Designing a minibinder against a Saganbacteria nucleotidyltransferase domain

The target is a polymerase beta nucleotidyltransferase domain-containing protein from Saganbacteria.

Target sequence: MKKKLNKKDIFKLIRTIVDKSINRVKPQKVILFGSYAYGNPNNDSDVDLLFIKNTKQSNLEKHRFVSSRIDHVLPLDILVKTDFEVDKRLKMGDPFYKEIIKKGRVLYEST

Starting binder: MTEAERAALEQEVRDLRDDLGEPQRYYRKLEAALGEVPPELRAQYLQSFQYYRDEIAEAKAKLAQ

Predicted structure:
């Protein structure tokens, strides 16, 4: 019988998953967004994570790099962007990235 | 145009399509949750999608030269 975690326990698990990934991924920042950050998550909600990682890899390559180095014990929806890519979209007024930056929860930030 | 320049433009088009797909998926989640996205927010998303489409079209035009 599967036991449902309360919201506080799920946040603790999310933080643990991210913390375990840091040395393998070496991101600049990890931001929790979407329903677990500012919405009302349900049993089918994905955990939405933005990894900011400065790399010259393509979108596919950097997604594979990060996704293979994180534990998928929860359903994760992972985005991987460089600082430059995020800044470019914020400057153009992209509402998706504006919401992530304004309402997202920073789980890790280097230096 | 060199082969390296062509490959870089082709990669740019692929990356821009992925970049457009990310906010499009989130927009569909908003529509499902709200039933109707507030008009000002909807307009901002549509402008953002058009920006990506214009970037893609520009890169594809360079490939056609």
């Amino acid at each position: 019988m599967k036991k449902k975690l309360n919201k506080k326990d799920i946040f603790k698990l999310i933080r643990t998953i991210v913390d375990k990934s840091i040395n393998r991924v070496k991101p600049q920042k990890v931001i929790l967004f979407g329903s677990y950050a500012y919405g009302n998550p349900n049993n089918d909600s994905d955990v939405d994570l933005l990894f900011i990682k400065n790399t010259k890899q393509s979108n596919l390559e950097k997604h594979r790099f990060v996704s293979s180095r994180i534990d998928h014990v929860l359903p994760l929806d992972i985005l991987v962007k460089t600082d430059f890519e995020v800044d470019k979209r914020l400057k153009m007024g992209d509402p998706f990235y504006k919401e992530i930056i304004k309402k997202g929860r920073v789980l890790y930030e280097s230096t | 145009m060199t082969e390296a320049e062509r490959a870089a433009l082709e990669q740019e088009v692929r990356d821009l399509r992925d970049d457009l797909g990310e906010p499009q998926r989130y927009y569909r989640k908003l529509e499902a949750a709200l039933g109707e996205v507030p008009p000002e927010l909807r307009a901002q998303y549509l402008q953002s999608f058009q920006y990506y489409r214009d970037e893609i079209a520009e890169a594809k035009a360079k490939l056609a030269q």

Every structure and change in binding described here was computed, not measured, and reflects how a model judged each variant's predicted interface.

1. The binder's aspartate 18 was changed to serine and its alanine 43 to arginine. Predicted binding was essentially unchanged. Position 18, in the first helix, only grazed the target's Asn59 with either side chain, and position 43, in the second helix, made no lasting contact before or after. The starting design remained the running best.

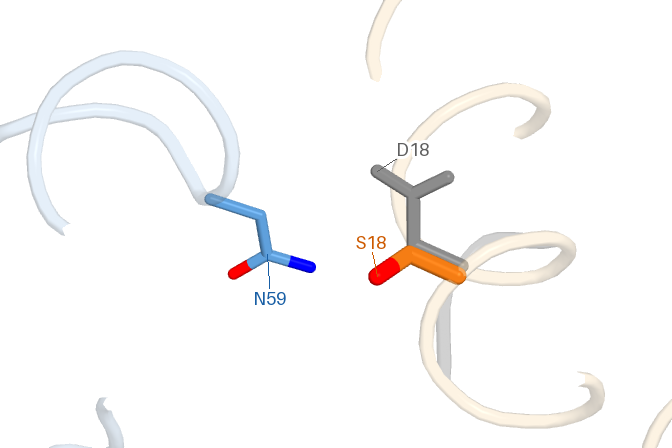
Aspartate 18 to serine near the target's Asn59, with the old side chain in gray, the new one in orange and target residues in blue. These views use one predicted model apiece and draw its polar contacts as dashes; the description keeps to bonds found in a majority of the models.

2. Aspartate 19 to isoleucine was paired with serine 48 to glycine. This variant was far less likely to bind, by the model, which could not place it reliably on the target. The binder's Asp19 had formed a hydrogen bond to the target's Asn59 and salt bridges to Lys81 and Arg89, while Ser48 had hydrogen-bonded to the target's Asp94. Neither new side chain can make such bonds, and glycine tends to destabilize helices, so either substitution could have been responsible. Both were discarded.

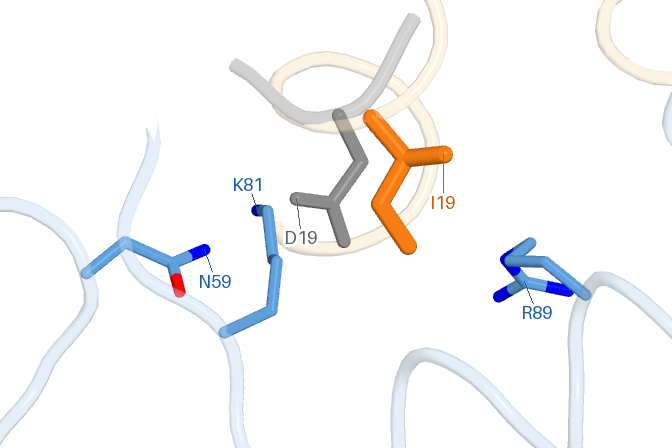
Aspartate 19 to isoleucine, with the target's Asn59, Lys81 and Arg89.

3. In the second helix, tyrosine 51 became asparagine and tyrosine 52 became tryptophan. Predicted binding improved greatly, and this variant became the running best. Asn51 lay against the target's Met92, as the tyrosine had. Trp52 still rested on the target's Arg89 but lacked the tyrosine's hydrogen bonds to Arg89 and Asp94. The binder's Asp19 also lost its salt bridge to Arg89 and came near the target's like-charged Glu85. These contacts do not explain the gain.

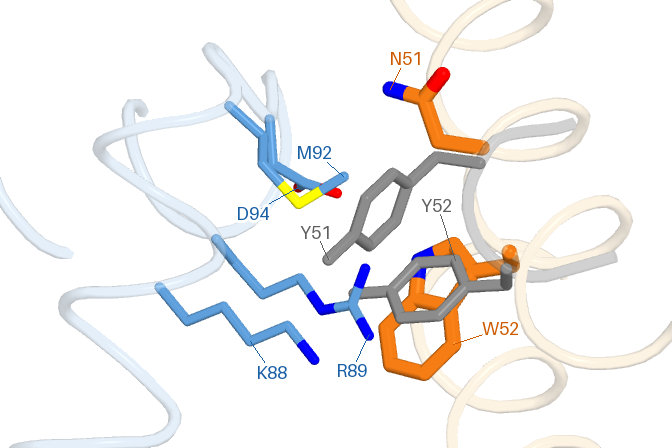
Tyrosine 51 to asparagine and tyrosine 52 to tryptophan, with the target's Lys88, Arg89, Met92 and Asp94.

4. Tyrosine 27 was changed to phenylalanine, and tryptophan 52 to tyrosine. The result was expected to be a stronger binder and was adopted as the running best. The restored Tyr52 leaned on the target's Arg89 and regained a hydrogen bond to it, a plausible benefit. Position 27 had no stable target contact in either form, though an indirect effect is possible. Tryptophan was evidently not needed to keep the earlier gain.

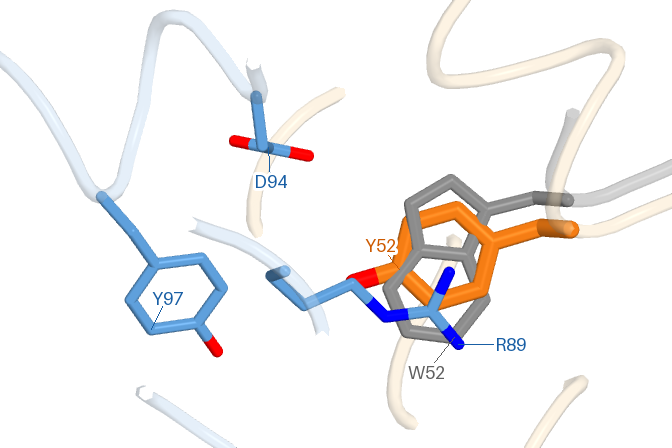
Tryptophan 52 to tyrosine, with the target's Arg89, Asp94 and Tyr97.

5. Leucine 16 to glutamate came with tyrosine 52 to leucine. Predicted binding fell sharply, and neither was kept. Leu52 still touched the target's Arg89 but offered no hydrogen bond, and the binder's Asn51 lost contact with the target's Met92. A flat aromatic ring may suit the arginine better than a branched side chain does. However, position 16 also lost its faint contact with Arg89, and its new charge could have contributed.

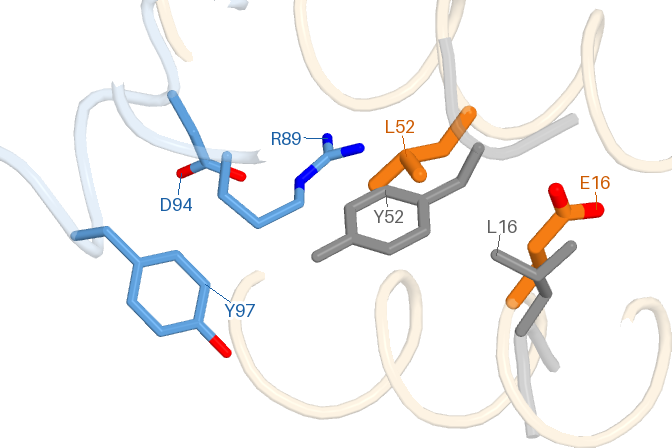
Leucine 16 to glutamate and tyrosine 52 to leucine, with the target's Arg89, Asp94 and Tyr97.

6. Tyrosine 45 was replaced by histidine and glutamate 55 by glutamine. The model rated this variant much less likely to bind and found no dependable placement for it. The binder's Tyr45 had covered the target's Pro95 and Phe96, and Glu55 had formed salt bridges with the target's Lys88 and Arg89. Histidine is smaller and more polar than tyrosine, and glutamine is uncharged, so both nonpolar packing and charge pairing probably suffered. The running best stood.

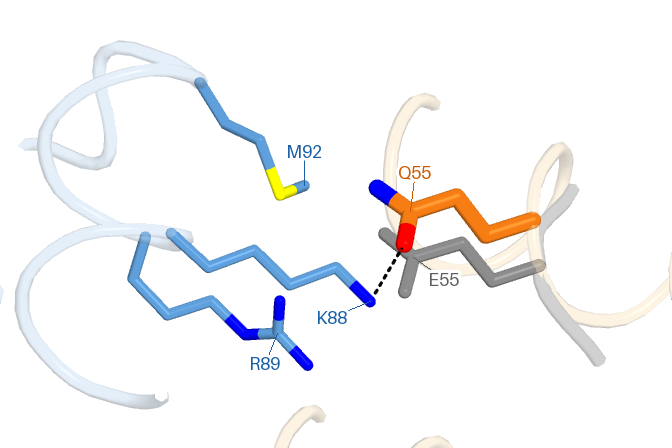
Glutamate 55 to glutamine, with the target's Lys88, Arg89 and Met92.

7. The first helix received glutamate 22 to lysine and tyrosine 26 to leucine. Predicted binding was reduced, so the pair was dropped. Lys22 reached the target's Phe96 but gave up the glutamate's contact with Leu79 and salt bridge to Lys81, a residue it would tend to repel. Leu26 stayed against Phe96 without the tyrosine's hydrogen bond to the target's Glu99. The binder's Tyr45 also lost touch with Phe96.

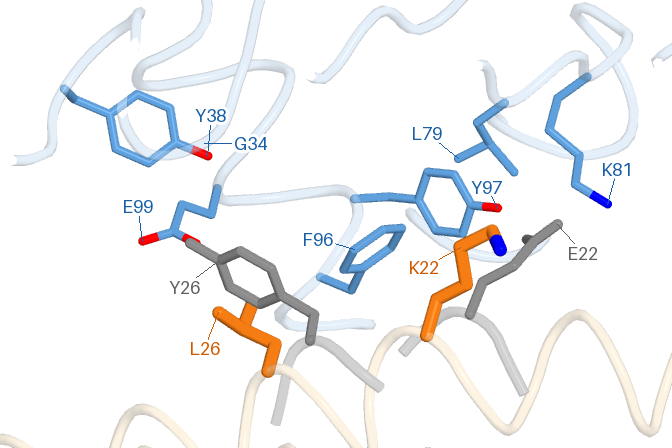
Glutamate 22 to lysine and tyrosine 26 to leucine, with target residues including Leu79, Lys81, Phe96 and Glu99.

8. Aspartate 15 to phenylalanine was combined with arginine 25 to tyrosine. A much weaker binder was predicted, and the running best was retained. Asp15 had sat against the target's Asn59, with a backbone hydrogen bond, whereas Phe15 met the target's Lys88 in a shifted pose. Tyr25 had nothing to replace the arginine's salt bridge to the target's Asp77. The binder's Asp19 traded the target's Asn59 and Lys81 for Arg89. Together, the substitutions seem to have dislodged the first helix from its polar anchors.

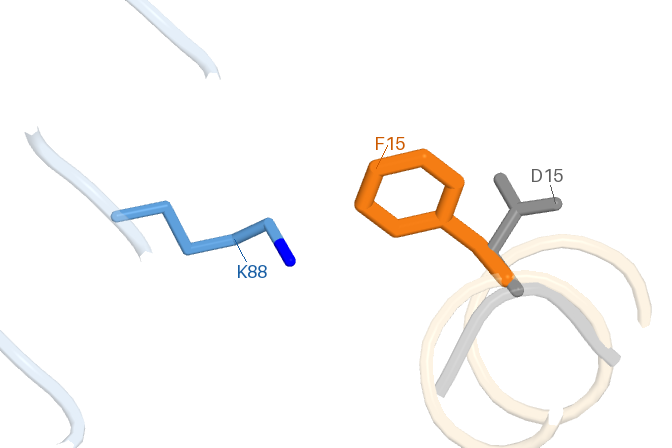
Aspartate 15 to phenylalanine near the target's Lys88, with the old binder laid onto the new pose.

9. Glutamate 22 became tyrosine and proline 23 became serine. This variant was more likely to bind, by the model, and took over as the running best. Tyr22 gave up the salt bridge to the target's Lys81 but lay across Asp77, Leu79 and Phe96 and hydrogen-bonded to Asp77. A ring tipped with a hydroxyl plausibly suits this partly nonpolar, partly acidic patch. Ser23 lacked the proline's contact with Phe96, though removing a proline may have eased the helix. Elsewhere, the binder's Asp15 gained contact with the target's Ser58 and Asp18 bonded to Asn59, while Tyr52 lost its hydrogen bond to Arg89.

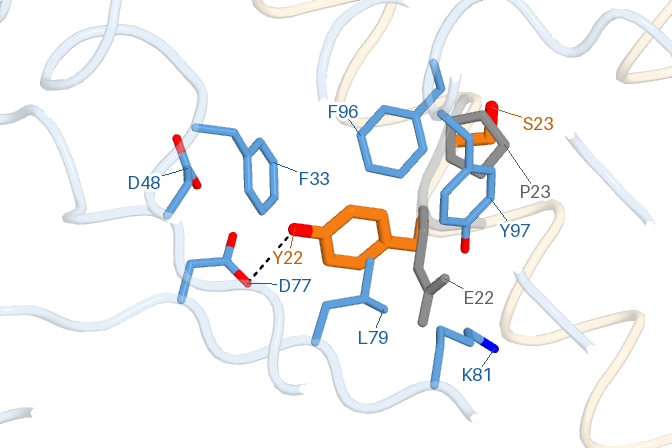
Glutamate 22 to tyrosine and proline 23 to serine, with target residues including Asp77, Leu79, Lys81 and Phe96.

10. Tyrosine 22 was changed to glutamate and asparagine 51 to proline. Predicted binding was greatly reduced, and both were rejected. Glu22 recovered the salt bridge to the target's Lys81 but left Asp77 and Phe96, although the binder's Arg25 and Tyr26 took up contacts with Asp77. Pro51 still touched the target's Met92, but the nearby hydrogen bond from the binder's Ser48 to Asp94 vanished, perhaps because proline distorted the helix.

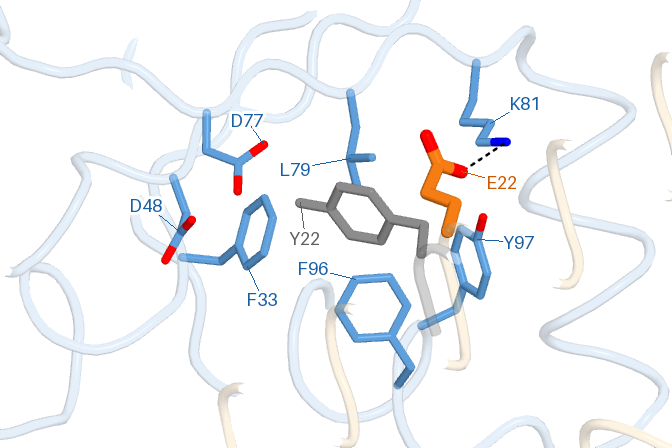
Tyrosine 22 to glutamate, with target residues including Asp77, Leu79, Lys81 and Phe96.

11. Aspartate 18 to asparagine accompanied aspartate 19 to tryptophan. The variant was expected to bind far more weakly and was set aside. Asn18 lost the hydrogen bond to the target's Asn59. Trp19 pressed against the target's Asn59 and Lys81 without the aspartate's hydrogen bond or salt bridge. The binder's Asp15 also lost its backbone bond to Asn59, and Tyr22 its bond to Asp77, suggesting that added bulk disturbed a wider polar network.

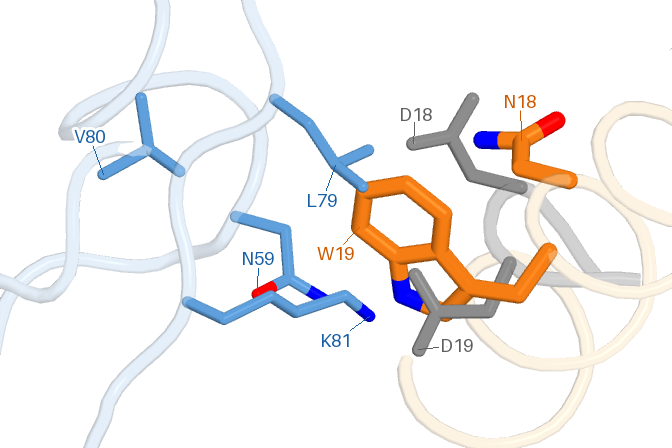
Aspartate 18 to asparagine and aspartate 19 to tryptophan, with the target's Asn59, Leu79, Val80 and Lys81.

12. Tyrosine 22 to glutamate was paired with glutamate 58 to alanine. By the model, binding became far less likely, so the running best was unchanged. Glu22 again exchanged the target's Asp77 and Phe96 for Lys81, and the binder's Asp18 and Asp19 lost their hydrogen bonds to the target's Asn59. New polar contacts elsewhere apparently did not compensate. Binder position 58 had no persistent target contact either way, which points toward the lost tyrosine, although an indirect effect of the alanine cannot be excluded.

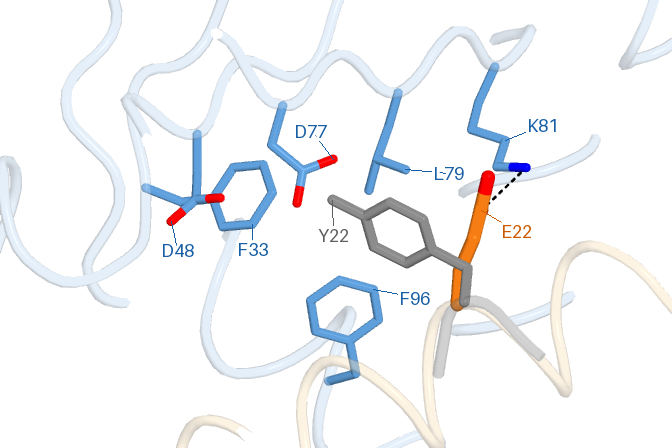
Tyrosine 22 to glutamate, with the target's Phe33, Asp48, Asp77, Leu79, Lys81 and Phe96.

13. Aspartate 19 became asparagine, and tyrosine 22 became glutamate. A weaker binder was expected, and neither substitution was carried forward. Asn19 hydrogen-bonded to the target's Asn59 and Lys81, giving up the salt bridge but escaping the like charge of Glu85. Glu22 once more lacked the ring's contacts with the target's Asp77 and Phe96. The decline was milder than in the other reversions to Glu22, so asparagine may be tolerated at position 19.

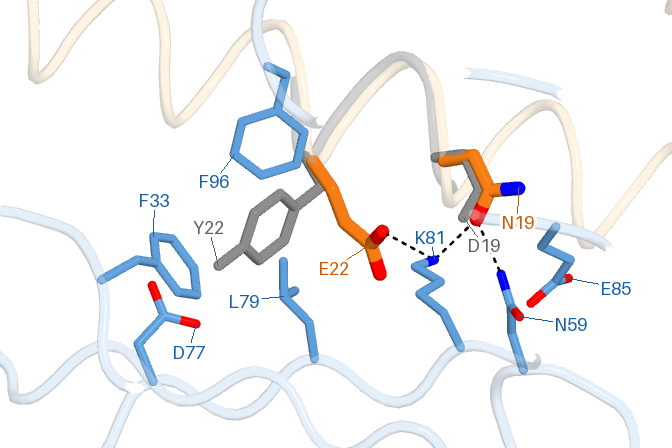
Aspartate 19 to asparagine and tyrosine 22 to glutamate, with target residues including Asn59, Asp77, Lys81, Glu85 and Phe96.

14. Aspartate 19 was changed to alanine and glutamine 44 to glutamate. Predicted binding dropped steeply, leaving the running best in place. Ala19 touched the target's Arg89 but could not bond to Asn59 or Lys81. Glu44 kept the contact with the target's Pro95 and added a salt bridge to Lys98. Since position 44 lost no contact, the missing polar group at position 19 was the likelier cause.

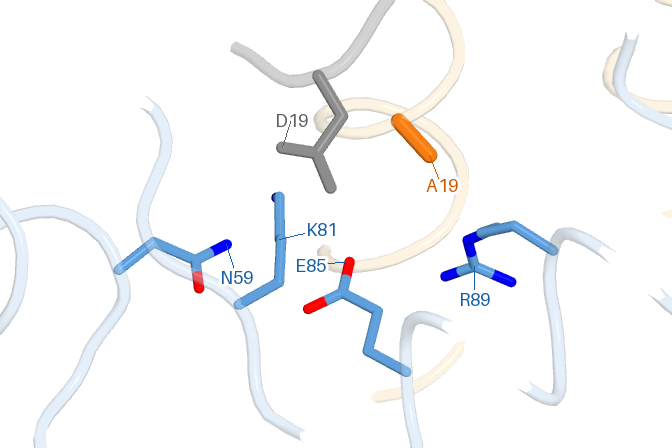
Aspartate 19 to alanine, with the target's Asn59, Lys81, Glu85 and Arg89.

15. Aspartate 15 to valine was tried with leucine 41 to methionine. The model predicted a much weaker binder, and the pair was not kept. Val15 still met the target's Asn59 but lost the hydrogen bonds to it and the contact with Ser58. The binder's Asp18 and Asp19 lost their bonds to Asn59 too. Position 41 gave up only a glancing contact with the target's Pro95, so the disruption around Asn59 probably mattered more.

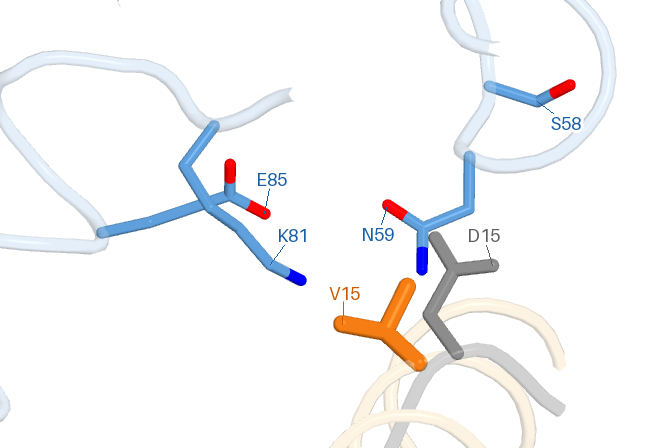
Aspartate 15 to valine, with the target's Ser58, Asn59, Lys81 and Glu85.

16. Glutamine 11 was replaced by serine and asparagine 51 by tryptophan. Predicted binding declined, and the running best was retained. The shorter Ser11 only brushed the target's Ser58, which the glutamine had rested against, and the binder's Asp18 lost its bond to Asn59. Trp51 reached the target's Gly93 as well as Met92, but that extra contact brought no net benefit to the pair.

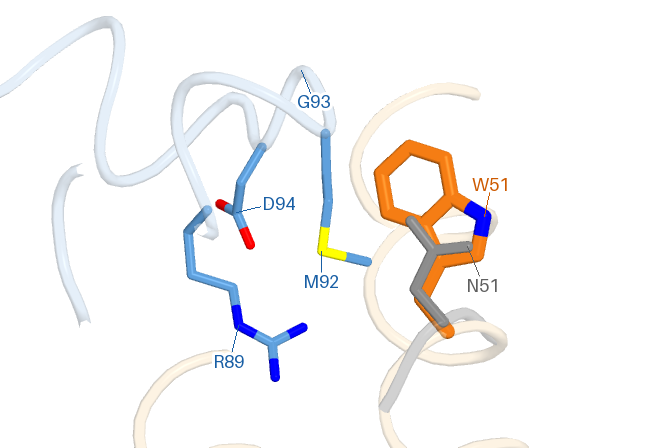
Asparagine 51 to tryptophan, with the target's Arg89, Met92, Gly93 and Asp94.

The overall best was variant 9, which had a confidently modelled interface and was predicted to bind far better than the start. Its net substitutions were glutamate 22 to tyrosine, proline 23 to serine, tyrosine 27 to phenylalanine and tyrosine 51 to asparagine.

Final binder: MTEAERAALEQEVRDLRDDLGYSQRYFRKLEAALGEVPPELRAQYLQSFQNYRDEIAEAKAKLAQ

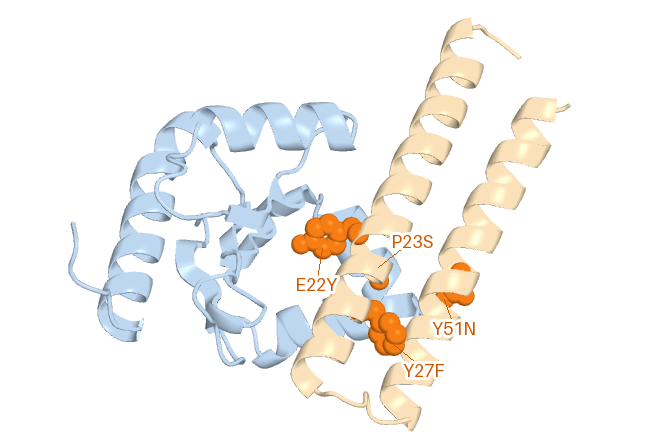
The final complex, with the target in pale blue, the binder in pale orange and side chains that differ from the start as orange spheres.

Because substitutions came in pairs, preferences at single positions remain inferences. On the binder's first helix, the predictions favored aspartates at 15 and 19 to engage the target's Asn59 and Lys81, supported by the binder's Gln11 and Asp18. They also favored tyrosine at 22 over the target's Asp77, Leu79 and Phe96. Alongside it, the binder's Tyr26 covered the target's Phe33 and Phe96, and Lys29 paired with the target's Asp48.

On the second helix, the favored design placed Gln44 and Tyr45 at the target's Pro95 and Phe96 patch, with Ser48 bonding to Asp94. It had a small polar residue at 51 beside the target's Met92, an aromatic ring at 52 against Arg89, and an acid at 55 for Lys88 and Arg89. The predictions argued against nonpolar side chains at 15 or 19, charged ones in place of Tyr22, smaller replacements for the interface tyrosines at 26, 45 and 52, and glycine at 48 or proline at 51.